Q: The target is a response regulator from Gammaproteobacteria: MSKASIKICPTLHTILQDESFNNFQVMSLRDAYLAVSTNSLTVSKTYNFIYQQVHRLVKKGLLDKNVDPLLKETTYQKTTNFFQANFILQNANKTETVEVTPTHREKHNTIKQLEERLKQSEIDLLTSIGESEEYMRLYQSFPEMKAHLESQYLLARETSSKLLGQIKAIKSAITHQQK

The starting design is a minibinder of 72 residues: QEFRFTAAEEALLLEQAEEYIEAYEGNEEYADEPMTEEDLEEYFDDLMHELFGEFRRDFLRELRRIFRRFRR

Modelled complex:
């Protein structure tokens, strides 16, 4: 029957046509895209690209968004409309191959190390946020410990602020390496 | 006492919103589909959940407060 034509990156189309690739998270689609793509985007910029593609497909009824309340996971499933859609293969982003040189290989290793530091800093941030939340809950339960808990809360928030600054700096360094 | 982001945390979250908007505006597949405030709020709810795990309700309320102010 008549269906809207939908533009899609050829690489994403290939990945999504795999029948086994369903019930996926955005990060899983990002990783599959990175495994076969030769583009120069960083992992974080690739996340934004992939998220925007998934979001567009949800708006058009080709994917369903499912938030599992027990696992607190967001997954996406192909709909009947996905299998009936008329896809037009077109690059949404410029993903031209960068000339590989010895300098390019060393830049790749540097970016990988920076991305590992980024992930560690993001994990540490979550821990620090969790600590500050717990001190706030303890303060509500044990107000007689007010001075101690308030001090600990402020230290945890200071740690969170330093981690956000580190994350910003690492993202800036990754962006610089992509020039 | 309610949870609130610090001014530094707000500044970094607003910077992230700017990066998302730039990527959206550079995406030709969205050329005829303007970004809504709800799109941006959903992006940041999803991003924070993906990067930092489960968000508590008071954290999500603060994120939405910040992004309402960003609508310009």
């Amino acid at each position: 029957m008549s269906k809207a034509s939908i533009k899609i990156c050829p690489t994403l189309h290939t990945i999504l046509q795999d029948e086994s690739f369903n019930n996926f998270q955005v990060m899983s689609l990002r990783d599959a895209y990175l495994a076969v793509s030769t583009n120069s985007l960083t992992v974080s910029k690739t996340y934004n690209f992939i998220y925007q593609q998934v979001h567009r497909l949800v708006k058009k009824g080709l994917l369903d968004k499912n938030v599992d309340p027990l696992l607190k996971e967001t997954t996406y499933q192909k709909t009947t409309n996905f299998f009936q859609a008329n896809f037009i293969l077109q690059n949404a982003n410029k993903t031209e191959t960068v000339e590989v040189t010895p300098t390019h290989r060393e830049k790749h290793n540097t970016i990988k190390q920076l991305e590992e530091r980024l992930k560690q800093s993001e994990i540490d941030l979550l821990t620090s946020i969790g600590e500050s939340e717990e001190y706030m809950r303890l303060y509500q339960s044990f107000p007689e410990m007010k001075a101690h808990l308030e001090s600990q809360y402020l230290l945890a928030r200071e740690t969170s602020s330093k981690l956000l600054g580190q994350i910003k700096a690492i993202k800036s360094a990754i962006t610089h390496q992509q020039k | 006492q309610e949870f609130r982001f610090t001014a530094a945390e707000e500044a970094l979250l607003l910077e992230q919103a700017e990066e998302y908007i730039e990527a959206y505006e550079g995406n030709e597949e969205y050329a005829d589909e303007p970004m809504t405030e709800e799109d941006l709020e959903e992006y940041f709810d999803d991003l924070m959940h993906e990067l930092f795990g489960e968000f508590r309700r008071d954290f999500l309320r603060e994120l939405r407060r910040i992004f309402r102010r960003f609508r310009r």

A: All structures and effects on binding described here come from prediction, and none from laboratory measurement.

Q: Would ordering D39E give me a better binder than I have now?

A: No, a worse one is predicted. Asp39, in the binder's second helix, forms a salt bridge with the target's Lys59. Glutamate keeps the charge but is one carbon longer, and the mutant has no reliable placement on the target. That suggests reach matters here as well as charge.

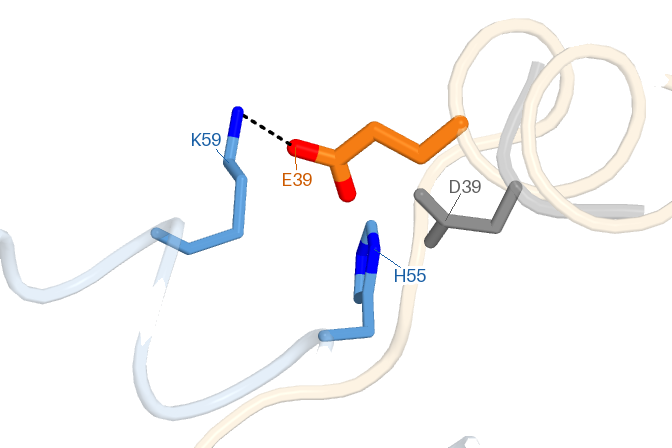
D39E near the target's His55 and Lys59, with the old side chain gray, the new one orange and target residues blue. These views use one predicted model apiece and draw its polar contacts as dashes; the text goes by what most predictions agree on, which may be fewer bonds.

Q: Combining D39E, L51Q and R57D would impair recognition of the target. True?

A: True, recognition is predicted to suffer, and no convincing complex emerges. The binder's Leu51, in helix 2, and Arg57, in helix 3, have no consistent target contacts to lose. D39E is unfavorable alone, so this says little about the other swaps.

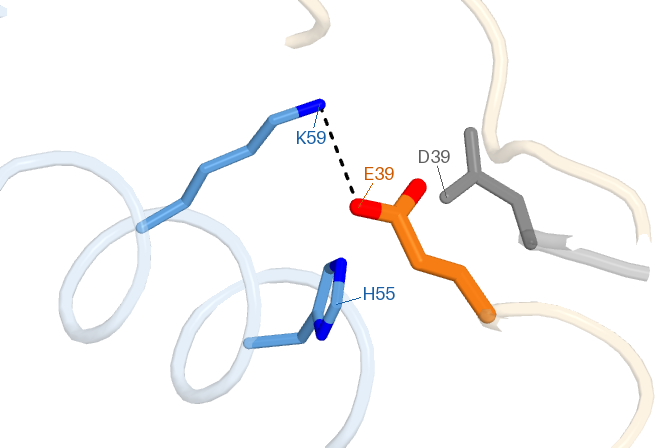
The D39E swap of this mutant, with the target's His55 and Lys59.

Q: Would Y20E be a step backward for this binder?

A: Yes, predicted binding worsens. Tyr20, in the binder's first helix, rests against the target's Tyr51 and Gln52, and its backbone hydrogen-bonds to Gln52. With glutamate, the docking becomes uncertain. A small charged group is probably a poor substitute for the ring's broad surface.

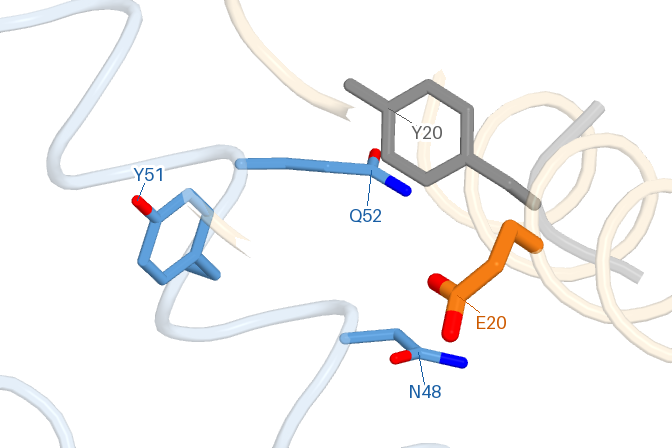
Y20E beside the target's Asn48, Tyr51 and Gln52.

Q: Say what Y43R does to the interaction with the target.

A: It loosens the modelled interaction. The binder's Tyr43, in helix 2, lies against the target's Tyr47 and Tyr51 and hydrogen-bonds to Asn48. The arginine mutant finds no dependable position, perhaps because a flexible, positive chain suits this aromatic patch poorly.

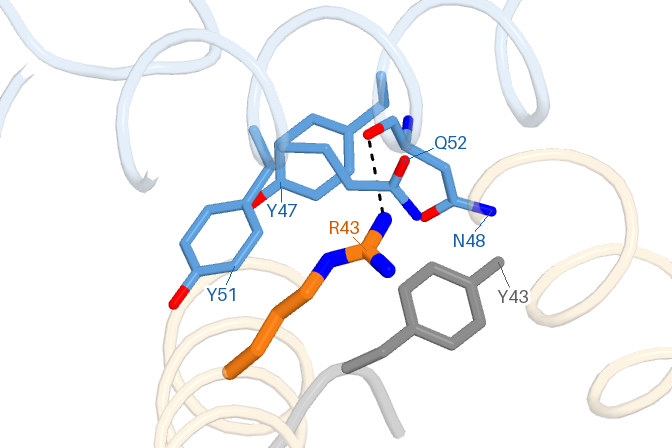
Y43R with the target's Tyr47, Asn48, Tyr51 and Gln52.

Q: Would F59E give me a better binder?

A: No, an equivalent one is expected, so the starting design remains the baseline. The binder's Phe59, in helix 3, leans on the target's Glu133. Glutamate keeps that contact and adds a salt bridge to the target's Arg137, but also puts negative charge beside Glu133. The attraction and repulsion may cancel.

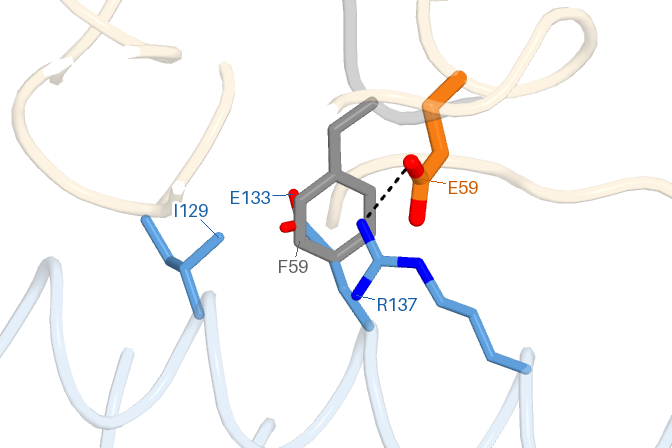
F59E with the target's Ile129, Glu133 and Arg137.

Q: R4E would impair recognition. True?

A: Not true; predicted recognition stays about steady, and the swap is not kept. Arg4, in the binder's opening loop, hydrogen-bonds to the target's Arg157 through its backbone. Glutamate only grazes Arg157, and the salt bridge from the binder's Glu54 to the target's Lys72 disappears. Neither link seems essential.

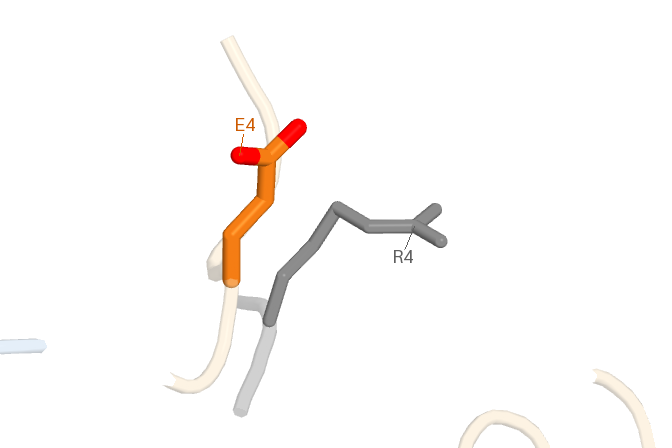
R4E, with no target residue close enough to be drawn.

Q: Would E33D, L51Q and F52I together be a step backward?

A: No, a predicted step forward, and this becomes the baseline. The binder's loop residue Glu33 hardly reaches the target's Lys59, whereas the shorter aspartate forms a salt bridge with it. In helix 2, Ile52 gives up phenylalanine's contact with the target's Leu126, which Gln51 now brushes.

The binder also shifts. Its Gln16 gains hydrogen bonds to the target's Ser44 and Asn48, while its Arg4 and Glu9 lose their bonds to Arg157. No single swap can take the credit.

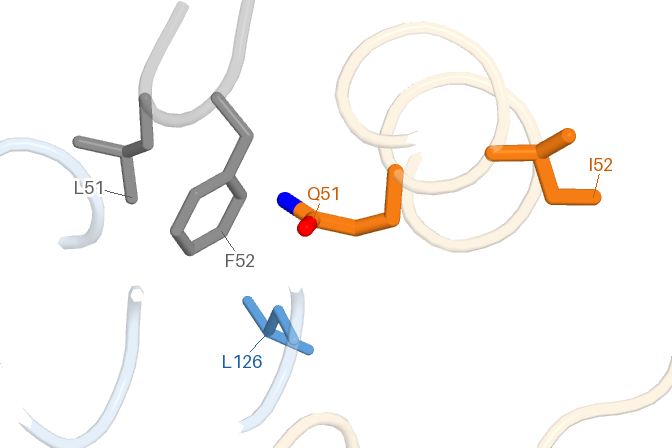
L51Q and F52I near the target's Leu126, with the old binder laid onto the new pose.

Q: Say what Y43H, L47F and E50A do to the interaction.

A: Together they are predicted to loosen it. All lie in the binder's second helix. His43 keeps ring contact with the target's Tyr51 but loses the hydrogen bond to Asn48. Leu47 touches the target's Tyr47, and phenylalanine extends to Leu126 as well. Ala50 cannot make glutamate's hydrogen bond to Tyr47. The binder moves, regaining its bonds to Arg157 and losing those Gln16 had gained, so blame is hard to assign.

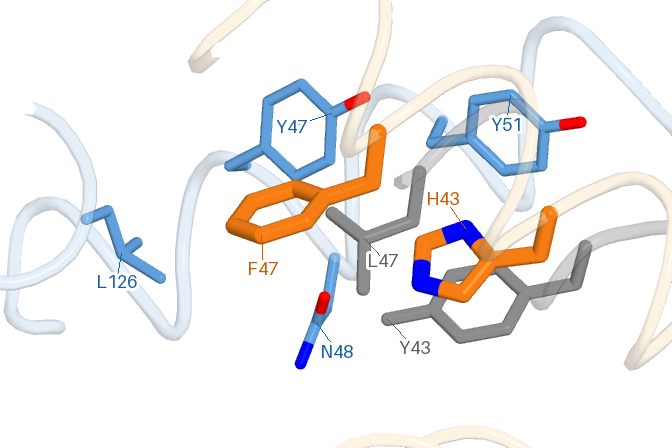
Y43H and L47F with the target's Tyr47, Asn48, Tyr51 and Leu126.

Q: Would ordering F3W, Y43D, L47W and R56D together get me a better binder?

A: No, the prediction is a worse one. In the binder's opening loop, Trp3 extends phenylalanine's contact with the target's Glu133 to Ile129 and Met136. Asp43 leaves the target's Asn48 and Tyr51 for His55 and Lys59, while Trp47 moves off Tyr47 into the vacated spot. The binder's loop residue 56 turns repulsion from the target's Arg137 into a salt bridge, but now sits near the negative Glu133 and Glu134. The whole binder shifts, and its new contacts apparently fail to repay what it gives up.

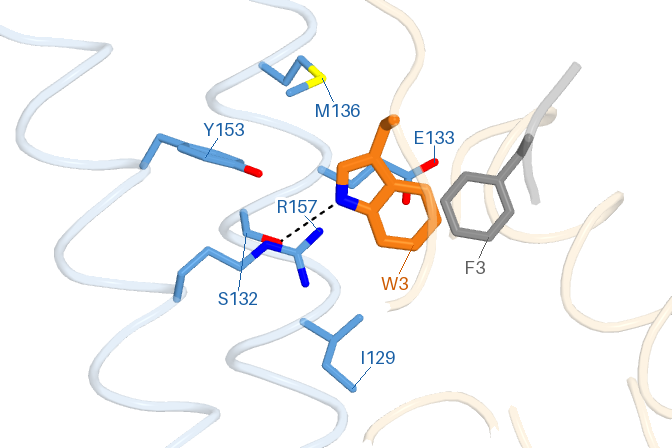
F3W with the target's Ile129, Ser132, Glu133, Met136, Tyr153 and Arg157, the old binder laid onto the new pose.

Q: Q16V would impair recognition. True?

A: True, and the predicted loss is large. In the baseline, the binder's Gln16, in helix 1, hydrogen-bonds to the backbone of the target's Ser44 and, through its own backbone, to Asn48. With valine, no trustworthy arrangement appears. Valine's side chain cannot hydrogen-bond and is less comfortable in a helix, and either could contribute.

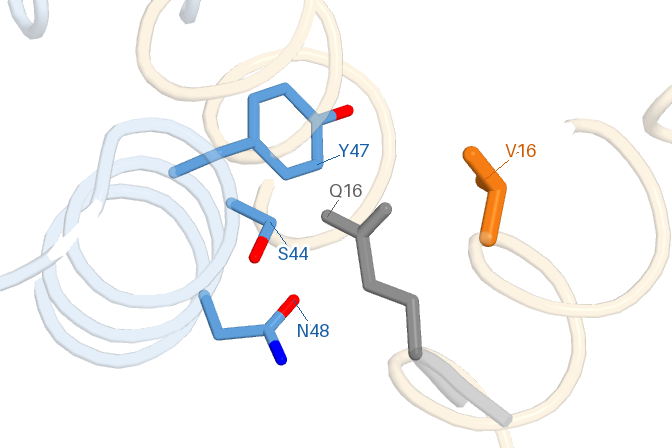
Q16V with the target's Ser44, Tyr47 and Asn48, the mutant laid onto the earlier design's pose.

Q: Would R4P, Y43H and F55V be a step backward?

A: Yes, predicted binding worsens sharply, and the binder's placement becomes unclear. Its Arg4 only skims the target's Glu133, but proline would constrain that loop. Tyr43 engages the target's Asn48 and Tyr51, and the binder's loop residue Phe55 rests on Leu126; both give way to smaller side chains. Their separate effects cannot be untangled.

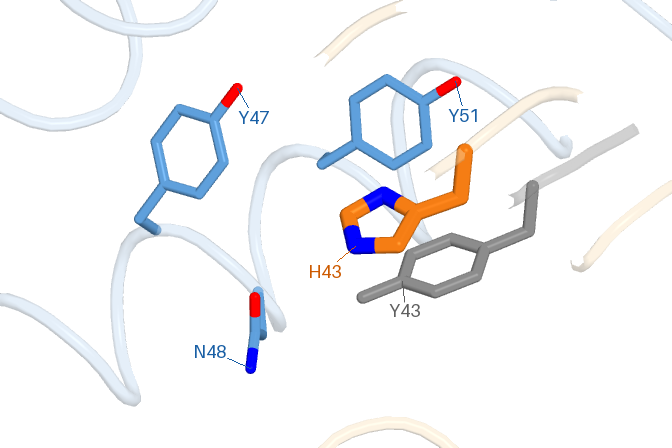
Y43H with the target's Tyr47, Asn48 and Tyr51.

Q: Say what L12Y, E15D, E29D and Y43H do to the interaction.

A: They tighten it in the prediction, making a new baseline. In the binder's first helix, Leu12 touches the target's Leu125 and Ile167. Tyrosine keeps these, adds Leu164 and hydrogen-bonds to Glu122, suiting a hydrophobic patch with an acidic edge. Asp15 loses glutamate's salt bridge to the target's Lys171. The binder's loop residue 29, now aspartate, adds the target's Gln90 and Ala92 to its contact with Lys7. His43 stays on the target's Tyr51 without bonding to Asn48.

The binder shifts again, bringing its opening loop onto the target's Ile129, Ser132 and Arg157 and taking Gln16 off Ser44 and Asn48. Tyr12 is a plausible contributor, but the gain belongs to the set.

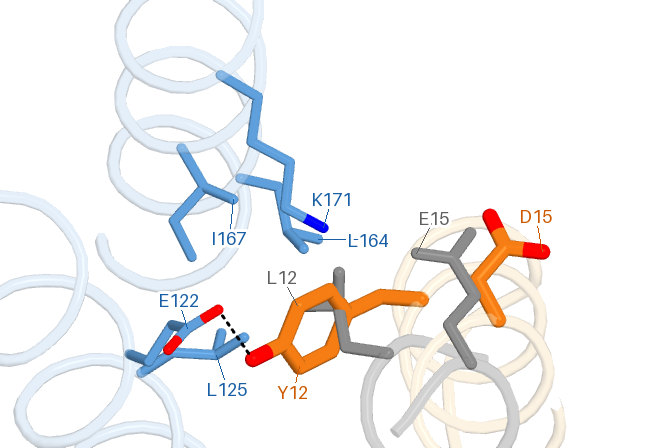
L12Y and E15D with the target's Glu122, Leu125, Leu164, Ile167 and Lys171.

Q: Would E54P give me a better binder?

A: Yes, a better one is predicted, and the swap is kept. The binder's Glu54, in the loop after helix 2, has no lasting target contact in this baseline. Proline only brushes the target's Pro69, but the binder's His49 gains a hydrogen bond to the backbone of the target's Leu71. Proline may stiffen the loop in a helpful shape.

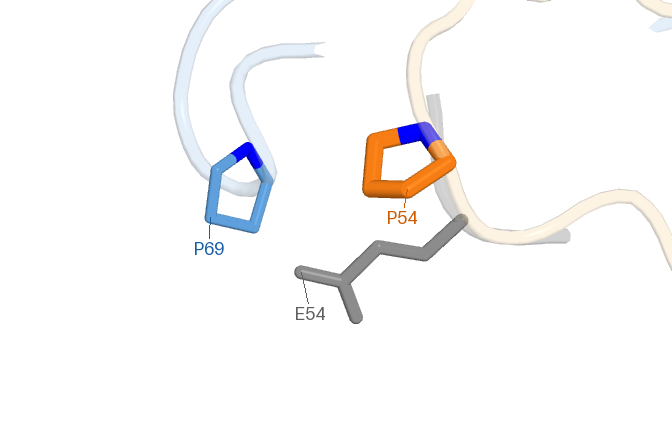
E54P beside the target's Pro69.

Q: L47F alone would impair recognition. True?

A: True, severely so in the prediction. Phenylalanine retains leucine's contact with the target's Tyr47 and adds Leu126. Elsewhere, however, the binder's Glu9 and Asp29 lose hydrogen bonds to the target's Ser160 and Arg56, and its His49 leaves Val67. The bulkier ring may disturb how the binder sits.

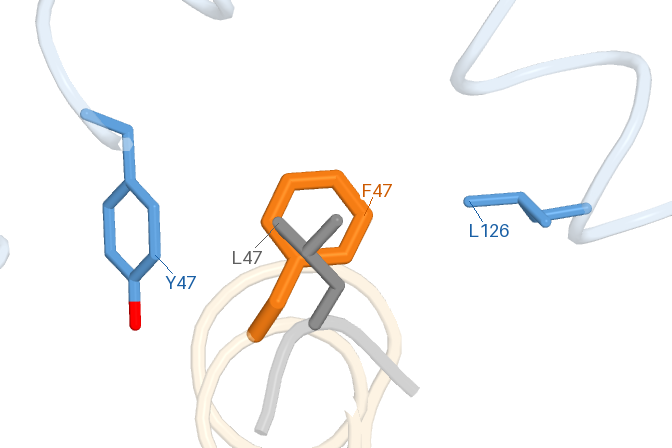
L47F with the target's Tyr47 and Leu126.

Q: Would F59L be a step backward?

A: No, a computed step forward, and it joins the baseline. The binder's Phe59 now touches the target's Ile129, with a backbone hydrogen bond to Glu133. Leucine keeps both and also nestles against Glu133. The binder's Phe3, Ile52 and Pro54 gain contacts with the target's Arg157, Leu126 and Leu70, respectively. The smaller hydrophobic side chain may allow a closer fit without the repulsion glutamate brought.

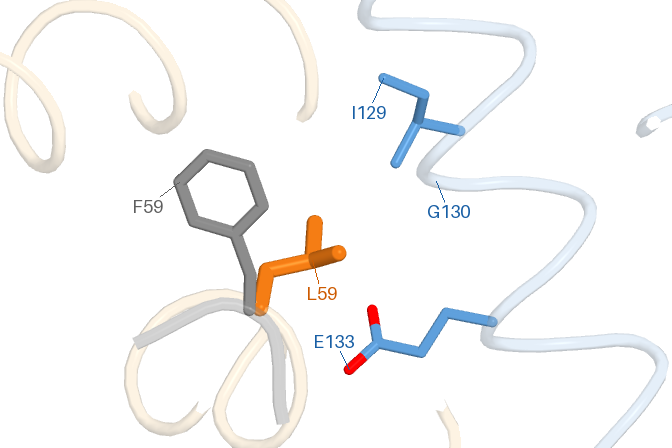
F59L with the target's Ile129, Gly130 and Glu133.

Q: Say what D39E does to the interaction on this baseline.

A: It greatly loosens the predicted interaction. The binder's Asp39 here hydrogen-bonds to the target's His55 besides pairing with Lys59. Glutamate again leaves the complex ill defined, reinforcing the inference that this site needs the shorter acid.

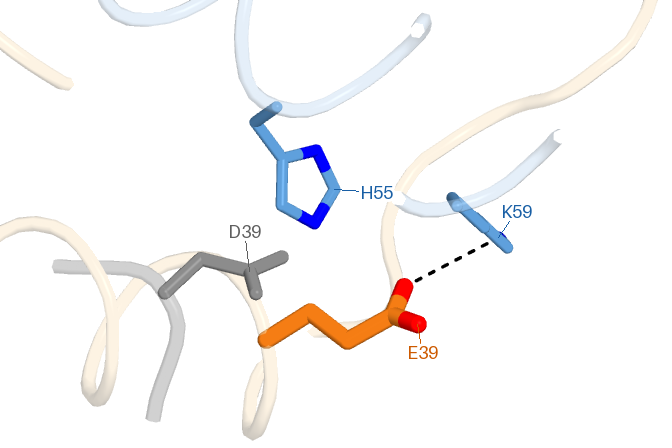
D39E with the target's His55 and Lys59.

Q: Would ordering L47F on this baseline give me a better binder?

A: No, a far worse one is expected. This time phenylalanine scarcely meets the target's Tyr47, where leucine sits against it. The binder's His49, Gln51 and Pro54 also lose contacts with the target loop spanning Leu70 to Lys72. The details differ from before, but both cases suggest the ring unsettles neighboring contacts.

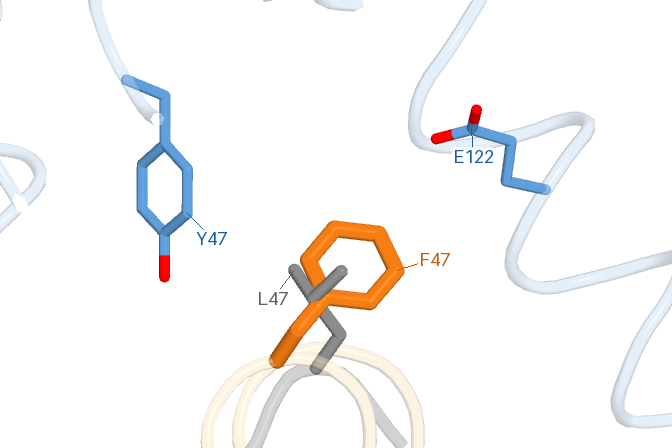
L47F with the target's Tyr47 and Glu122.

Q: Which design is best overall?

A: The one carrying L12Y, E15D, E29D, E33D, Y43H, L51Q, F52I, E54P and F59L. It is predicted to bind far better than the start, with a confidently modelled interface.

Its sequence is: QEFRFTAAEEAYLLDQAEEYIEAYEGNEDYADDPMTEEDLEEHFDDLMHEQIGPFRRDLLRELRRIFRRFRR

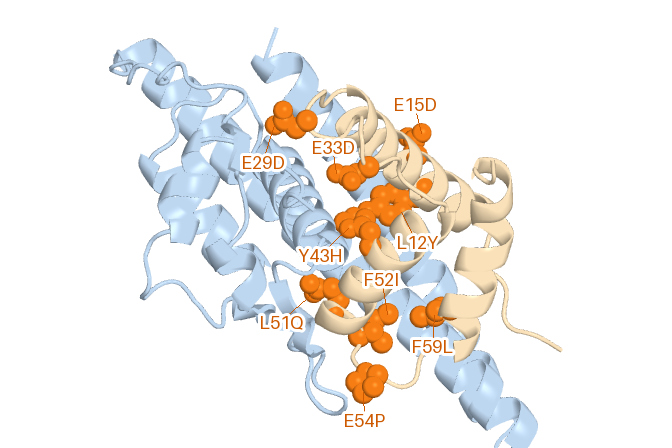
The final complex, with the target pale blue, the binder pale orange and side chains that differ from the start as orange spheres.

Q: What does this target want from a binder?

A: Around the target's Tyr47, Tyr51, Gln52, His55 and Lys59, the predictions favor rings at binder positions 20 and 43, leucine at 47 and aspartate at 39. The binder's Asp33, Glu42 and Asp46 supply further negative charge for the target's Arg56, Lys60 and Lys65.

Along the target helices bearing Leu125, Ile129 and Leu164, the best design uses hydrophobic surface from its Phe3, Phe5, Tyr12 and Leu59, with polar links from Tyr12 to the target's Glu122 and from Glu9 to Arg157. Of these, only Leu59 is supported by a lone swap. Glutamine is favored over valine at binder position 16, and proline suits position 54, beside the target's Pro69.

The predictions argue against lengthening the binder's Asp39, enlarging its Leu47, or replacing its rings at 20 and 43 with charged chains. An extra salt bridge or more bulk is no assurance of a gain when the surrounding fit suffers.